# Editing a nanobody against ribosomal protein uS8

The starting design is a nanobody (VHH) that sets all three CDR loops against small ribosomal subunit protein uS8 from Candidatus Jorgensenbacteria. Every structure and effect on binding described here is computed, not measured.

Target sequence: MYLNFLTKIKNARAAGRKTLRTGYGRMELAIAEELCQAGFLDKIELKGKPLKKELEIFLKGKRQIRGFKFFSKPSVKNYCGYRKLPSIKSGYGLLILSTSKGIKNGEMAKKEKVGGQLLFGVW

Starting nanobody: EVQLVESGGGLVQPGGSLRLSCVGSGRTSNTLSMGWYRQAPGQEPEFLARIYLGDYTKYADSVKGRFTISRDLAKSTVYLQMDYLKPEDTAVYYCNARTGTGRPSAWGQGTQVTVSS

Computed backbone of the complex, before any changes:
Amino acid sequence: MYLNFLTKIKNARAAGRKTLRTGYGRMELAIAEELCQAGFLDKIELKGKPLKKELEIFLKGKRQIRGFKFFSKPSVKNYCGYRKLPSIKSGYGLLILSTSKGIKNGEMAKKEKVGGQLLFGVW
Amino acid sequence: EVQLVESGGGLVQPGGSLRLSCVGSGRTSNTLSMGWYRQAPGQEPEFLARIYLGDYTKYADSVKGRFTISRDLAKSTVYLQMDYLKPEDTAVYYCNARTGTGRPSAWGQGTQVTVSS
């Protein structure tokens, strides 16, 4: 589910698109917000009708997306405690994980002393 | 830029309720999500709740079932309803707004909540 969302972002960027419009998802929204805060995306807008909500993702953030590293797939879960969270590109990149407190970046998960399921890295 | 002002704090007995308000002003149309945190003296800040676009909410386990986040977009206001308050809930409560694109989150000045018999 979220892997399809990241693939859509990757493909839309590769095609030179300025925006991506996709179905509303809570996990996807939380992930997109983390990418915006880190500067990889520009902004997110809620679109569509109340019964068929959509997200419009503005792809041109201040940071370019150079690559992704995926840690978990639907059939393979990769869990990690907060003390052992991996660094992405020696701290240059951003780690995203799913925790009991919601979707977090790695730096915030360490501060909150919460581990979880590793999702992906981006740089 | 977004400016945030919290209100609604005060002294309440254990088991009581309070409703905190956070009024936003300035460039509020660019706000992604808004949340509540608290900090007791000598403690690290604690995440409590967040409300995202489309009214998706997330809560810390410590307050789930007792605290409810909501918002009124017309008033640019987010609320935290706090029920069944305990002495352990005593802290300064802060409102937070995330606005995207590498910009720092906006924070309010905080409102004191004291739960004491």

Numbering runs sequentially along each chain and follows no antibody scheme. The interface centres on a target helix bearing E33. In CDR1, S33 hydrogen-bonds to this glutamate through both backbone and side chain, while L32 lies against it and target I44.

In CDR2, Y52 covers target L29, A30 and E33, and L53 rests on L29 and I44. The backbones of L53 and G54 bond to target Y24 and K53, respectively. Binder Y56 meets target R26, and binder K58 meets target K101 and G102. In CDR3, R98 forms salt bridges with target E33 and E34, while the backbone from G100 to G102 bonds to target C36 and Q37.

1. L53I with R98T: predicted binding deteriorates sharply versus the starting design. The variant has no reliable pose. Threonine cannot reproduce the arginine's salt bridges to target E33 and E34, a plausible cost, but this step cannot separate the edits.

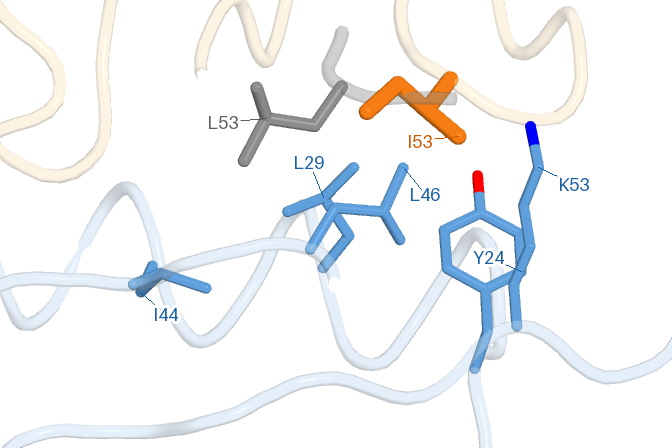
L53I is shown near target Y24, L29 and I44, with the old side chain gray, the new one orange and target residues blue. Only one of the repeated predictions is pictured each time, with dashes for its possible hydrogen bonds; the description keeps to bonds found in a majority of the models.

2. Summed up briefly, the prediction for L32R is much worse. Leucine lay against target E33 and I44, whereas with arginine no convincing complex emerges. The site seems to suit a nonpolar side chain despite the nearby acid.

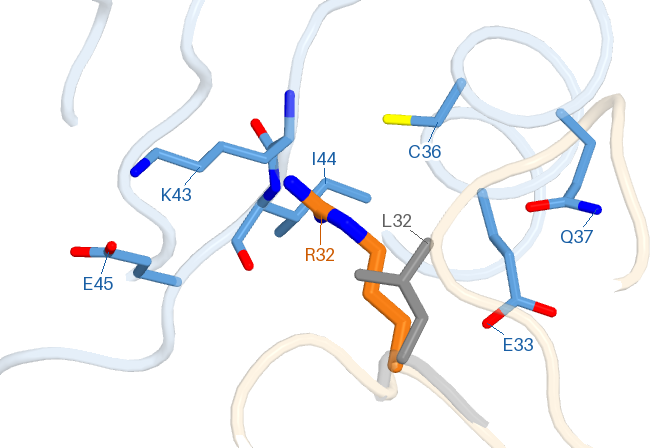
L32R is overlaid on the earlier pose beside target E33, C36 and I44.

3. The variant with L32S and L53F is dropped, as it is predicted to bind far worse. It cannot be placed with confidence. Both leucines touched target I44, so shrinking one or enlarging the other could spoil a shared hydrophobic patch.

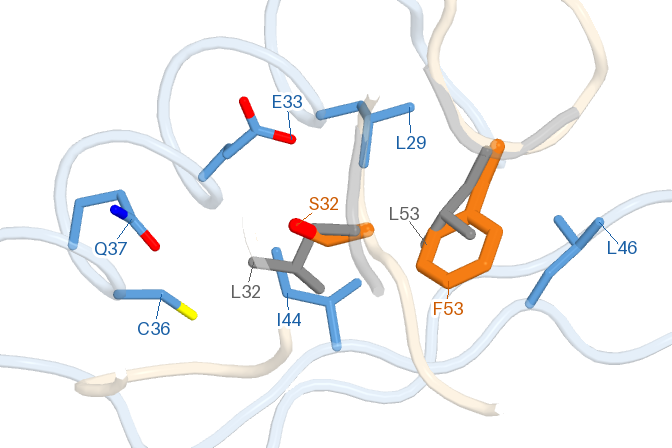
L32S and L53F are overlaid on the earlier pose near target L29, E33 and I44.

4. Adding R50Y to the binder should make binding weaker, according to the model. Arginine only grazed target E33, tyrosine makes no lasting contact, and binder G100 loses its backbone bond to target Q37. The positive charge may help near this acidic helix even without close contact.

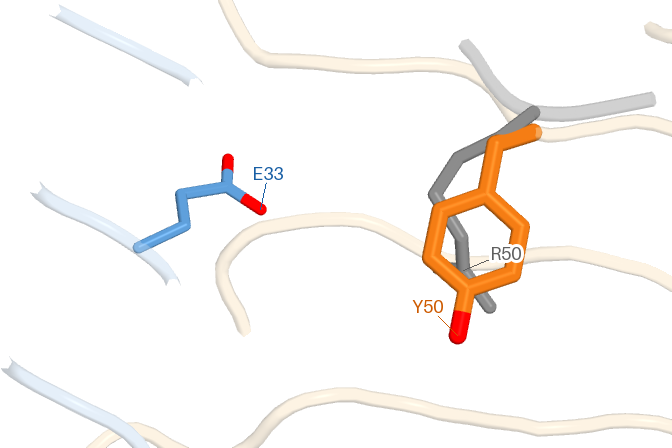
R50Y is shown with target E33.

5. The K58L variant shows better predicted binding and becomes the current lead. Leucine keeps the contacts with target K101 and G102, probably benefiting because it puts no positive charge beside K101. Binder L32 now also reaches target C36, and binder T101 trades its backbone bond with C36 for a hydrogen bond to the target's L41 backbone.

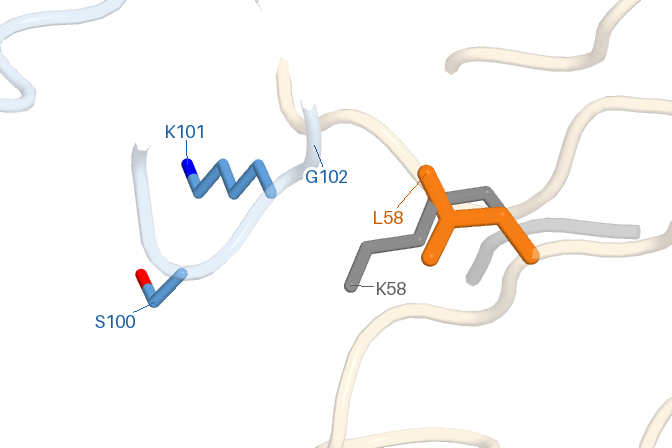
K58L is shown beside target S100, K101 and G102.

6. Predicted affinity after L32K stands far below that of the current lead. The leucine's fit against target E33, C36 and I44 gives way to an uncertain pose. As with arginine, a long, charged side chain appears unsuited to this niche.

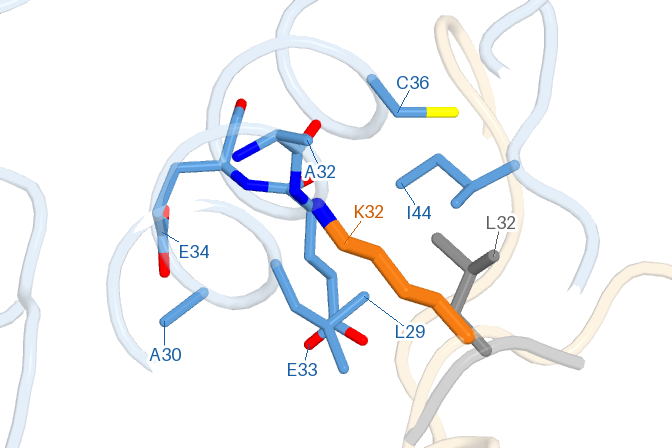
L32K is overlaid on the earlier pose among target E33, C36 and I44.

7. Y52R: modelled binding deteriorates versus the current lead. Arginine still covers target L29, A30 and E33, and adds a salt bridge to E33. However, backbone bonds from binder S33 to target E33 and from binder G102 to target C36 disappear, although binder T101 regains its own to C36. The new charge pair apparently cannot replace the ring's fit against the helix.

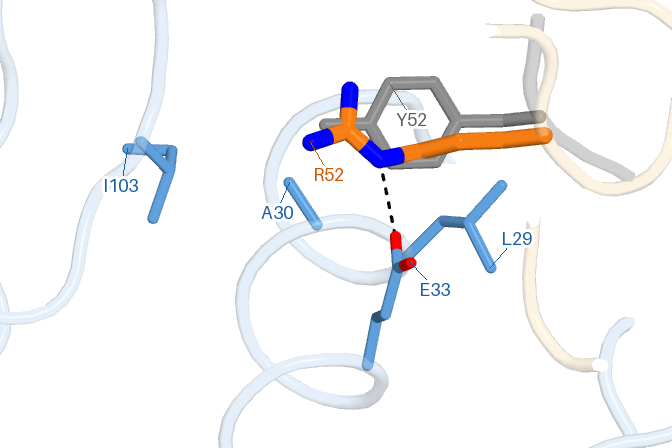
Y52R is shown against target L29, A30 and E33.

8. In short, the forecast for Y56L with P104S is much worse. L56 keeps the contact with target R26 and adds Y24, while S104 brushes target Q37, where proline had no steady partner. Central contacts fall away, including binder L32 with target C36 and binder Y52 with target A30. Either edit could be responsible.

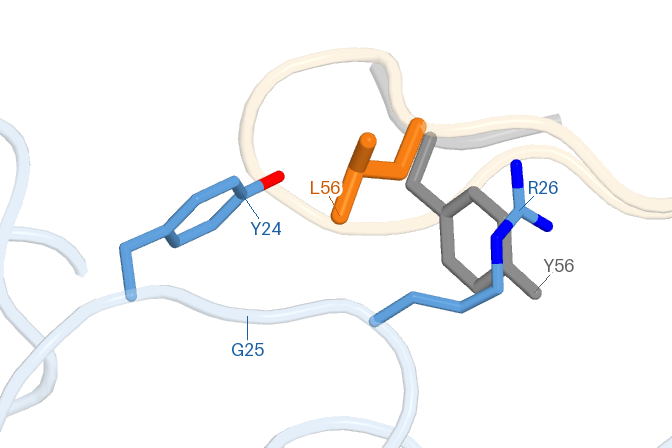
Y56L is shown beside target Y24, G25 and R26.

9. The L53I variant brings no clear predicted gain or loss, so the current lead keeps leucine. Isoleucine preserves the backbone bond to target Y24 and the packing against L29 and I44, and also reaches E45. This tolerance points toward R98T as the trouble in step 1, although the background now differs.

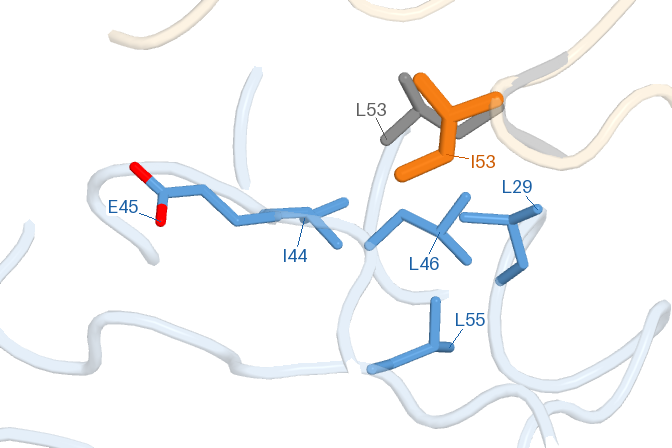
L53I is shown among target L29, I44 and E45.

10. Adding L53G and G100V is expected to make binding much weaker. No dependable pose is found. Glycine removes the side chain that covered target L29 and I44, while valine may strain the CDR3 backbone that bonded to target Q37. The two effects cannot be separated here.

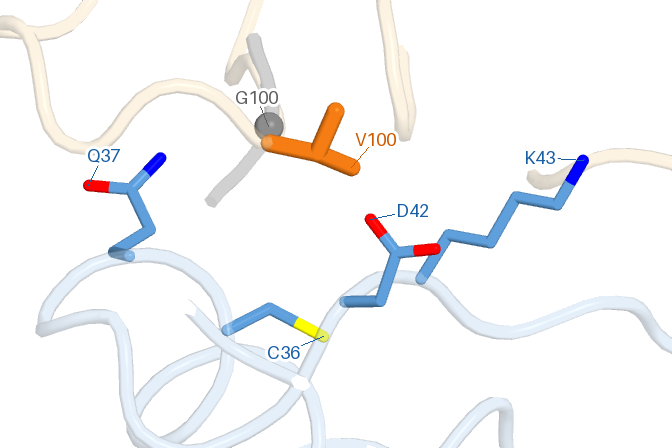
G100V is shown near target C36, Q37 and D42.

11. The variant with R98H and S105T shows better computed binding, and both edits enter the current lead. Histidine replaces the salt bridges with a hydrogen bond to target E33 and stays against Q37. T105, like serine, only skims Q37, while binder framework residue Y37 gains contact with target E112. Neither edit can take sole credit, but the salt bridges are evidently dispensable here.

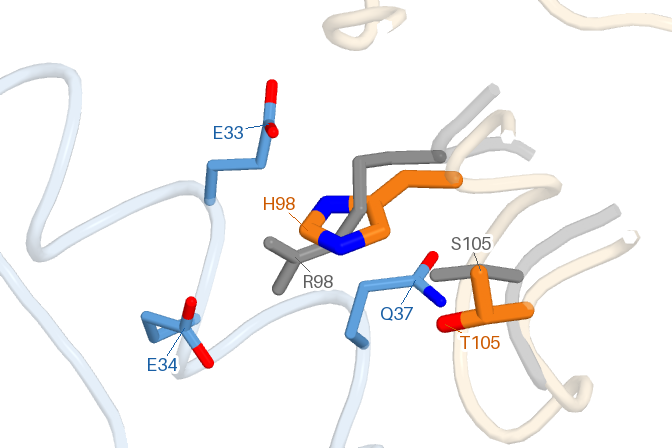
R98H and S105T are shown with target E33, E34 and Q37.

12. Modelled affinity after T31I and L58N stands far below that of the current lead. Binder position 31 has no stable target contact before or after. N58 exchanges packing against target K101 for a hydrogen bond to its backbone, and the binder loses framework contacts with target E112 and K113, along with the S33 backbone bond. Position 58 may prefer a nonpolar residue, though T31I could also disturb CDR1.

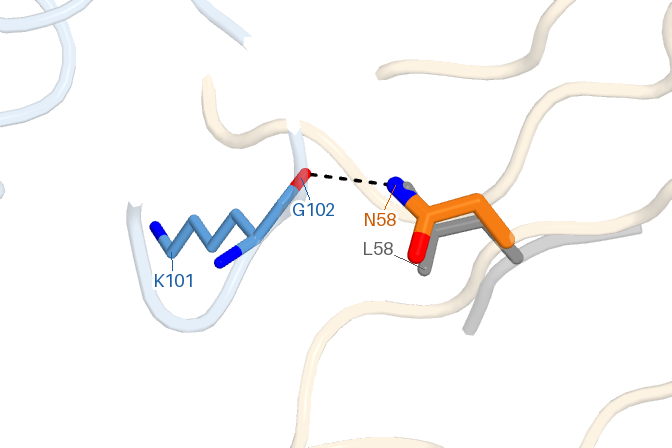
L58N is shown beside target K101 and G102.

13. G54S with H98K: predicted binding deteriorates steeply, leaving no trustworthy pose. G54 lay lightly against target Y24, L46 and K53, and H98 bonded to target E33. Serine might distort the CDR2 turn, or flexible lysine might miss the histidine's geometry.

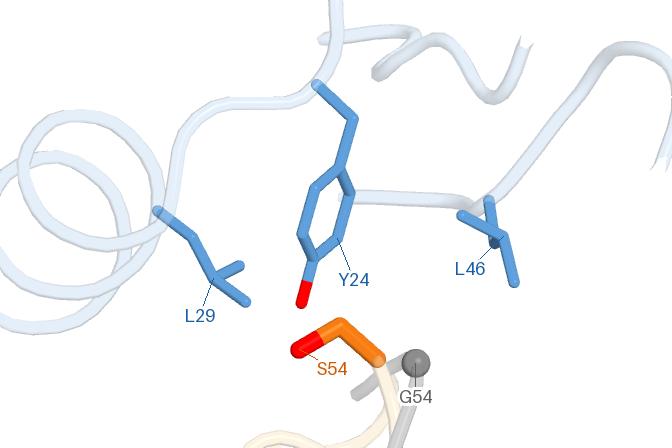
G54S is overlaid on the earlier pose near target Y24, L29 and L46.

14. The computed verdict on L53G is far worse. The nanobody finds no settled position once the side chain covering target L29 and I44 is gone. Since isoleucine was tolerated, aliphatic bulk seems to be what matters.

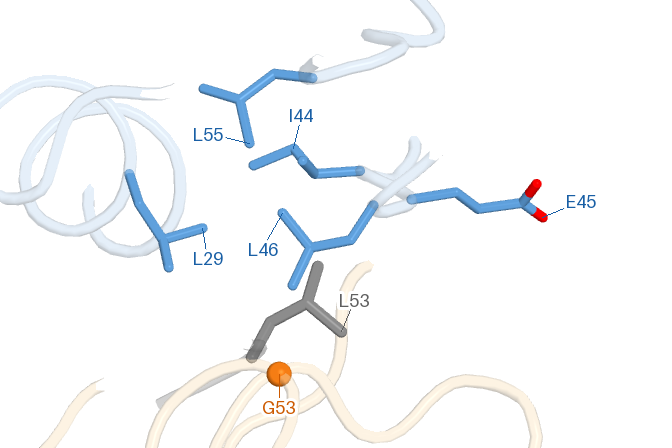
L53G is shown with target L29, I44 and L46.

15. The L32V variant is set aside, with much poorer predicted binding. Valine still touches target E33 and I44 but misses C36, and framework contacts with target E112 and K113 vanish. Being nonpolar is apparently insufficient without leucine's reach.

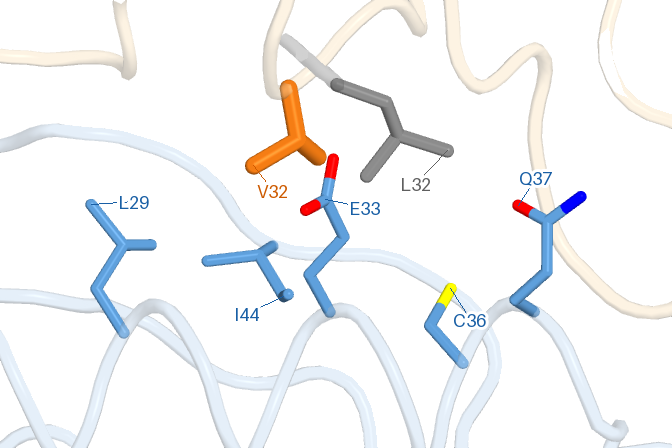
L32V is shown among target E33, C36 and I44.

16. Adding Y56E is predicted to make binding far weaker. Tyrosine lay against target R26, whereas glutamate forms a salt bridge with it and touches Y24. A broad ring against the arginine may be worth more than a charge pair, which would also fit step 8.

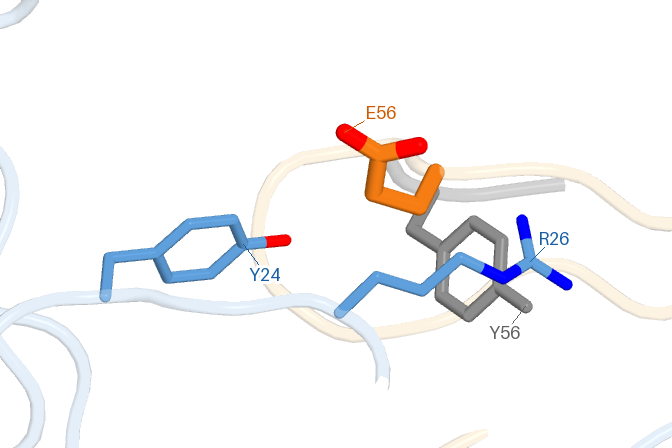
Y56E is shown beside target Y24 and R26.

17. The S33T variant shows much poorer modelled binding. Threonine keeps the side-chain hydrogen bond to target E33 but loses the backbone one. Binder L32 also slips off E33, and binder R50 approaches the like-charged target K104. The extra methyl group probably shifts a closely fitted loop.

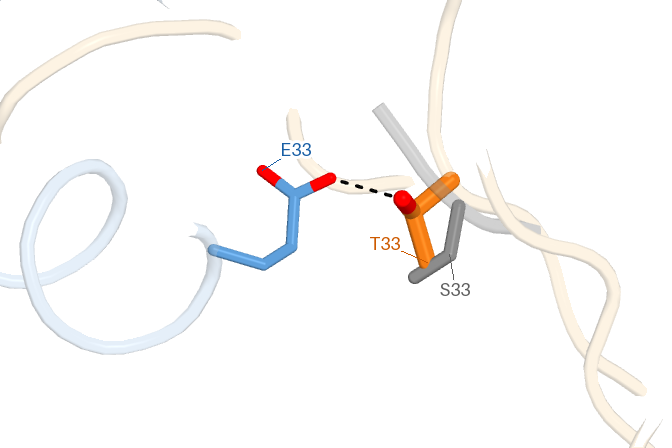
S33T is shown with target E33.

18. Predicted affinity after T101S stands above that of the current lead, so the edit is kept. Threonine had been making only glancing contact with target C36, Q37, D42 and K62. Serine pairs its backbone with those of C36 and D42, and also hydrogen-bonds to D42's backbone and side chain. Removing a methyl seems to let CDR3 settle closer, outweighing a lost salt bridge between binder E44 and target K113.

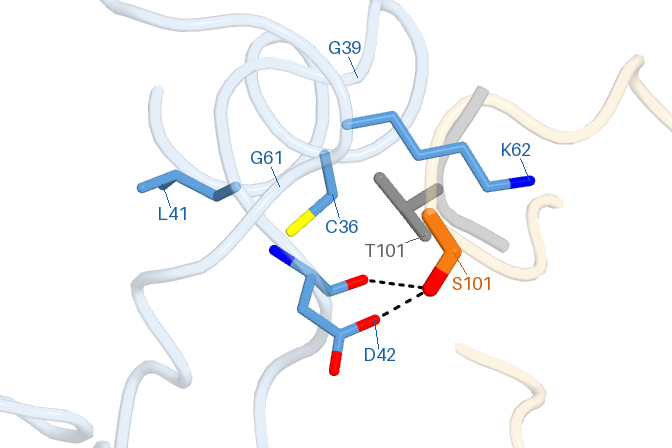
T101S is shown near target C36, D42 and K62.

The best design overall carries K58L, R98H, T101S and S105T. It is predicted to bind far better than the start, and its interface is modelled with confidence.

Final nanobody: EVQLVESGGGLVQPGGSLRLSCVGSGRTSNTLSMGWYRQAPGQEPEFLARIYLGDYTLYADSVKGRFTISRDLAKSTVYLQMDYLKPEDTAVYYCNAHTGSGRPTAWGQGTQVTVSS

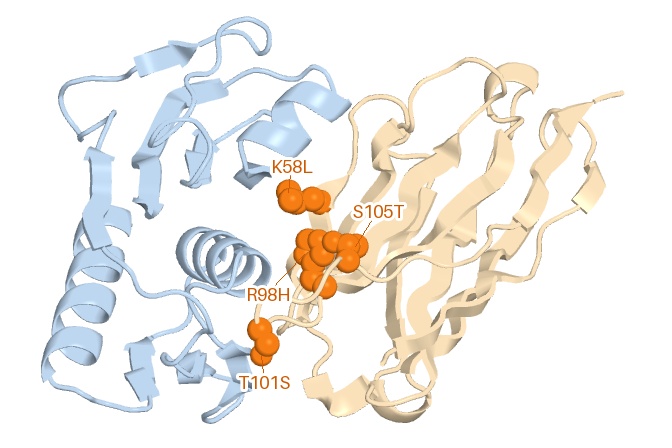
The final complex is shown with the target pale blue, the binder pale orange and the side chains changed from the start as orange spheres.

Against this target, the predictions favor a close fit around the helix bearing E33, C36 and Q37 and the neighbouring strand residue I44. On the binder, that means leucine at 32, leucine or isoleucine at 53, and tyrosines at 52 and 56. Serines at 33 and 101 supply hydrogen bonds while apparently leaving room for the backbone to bond too. Leucine is preferred to lysine at 58, and histidine at 98, tested alongside T105, serves as a partner for target E33.

The predictions discourage charging or shortening binder position 32, stripping the side chain from 53, branching at 33 and replacing R50 with tyrosine. They also argue against trading Y52 or Y56 for a salt bridge, since shape and backbone hydrogen bonding appear to count for more on this surface than added charge pairs.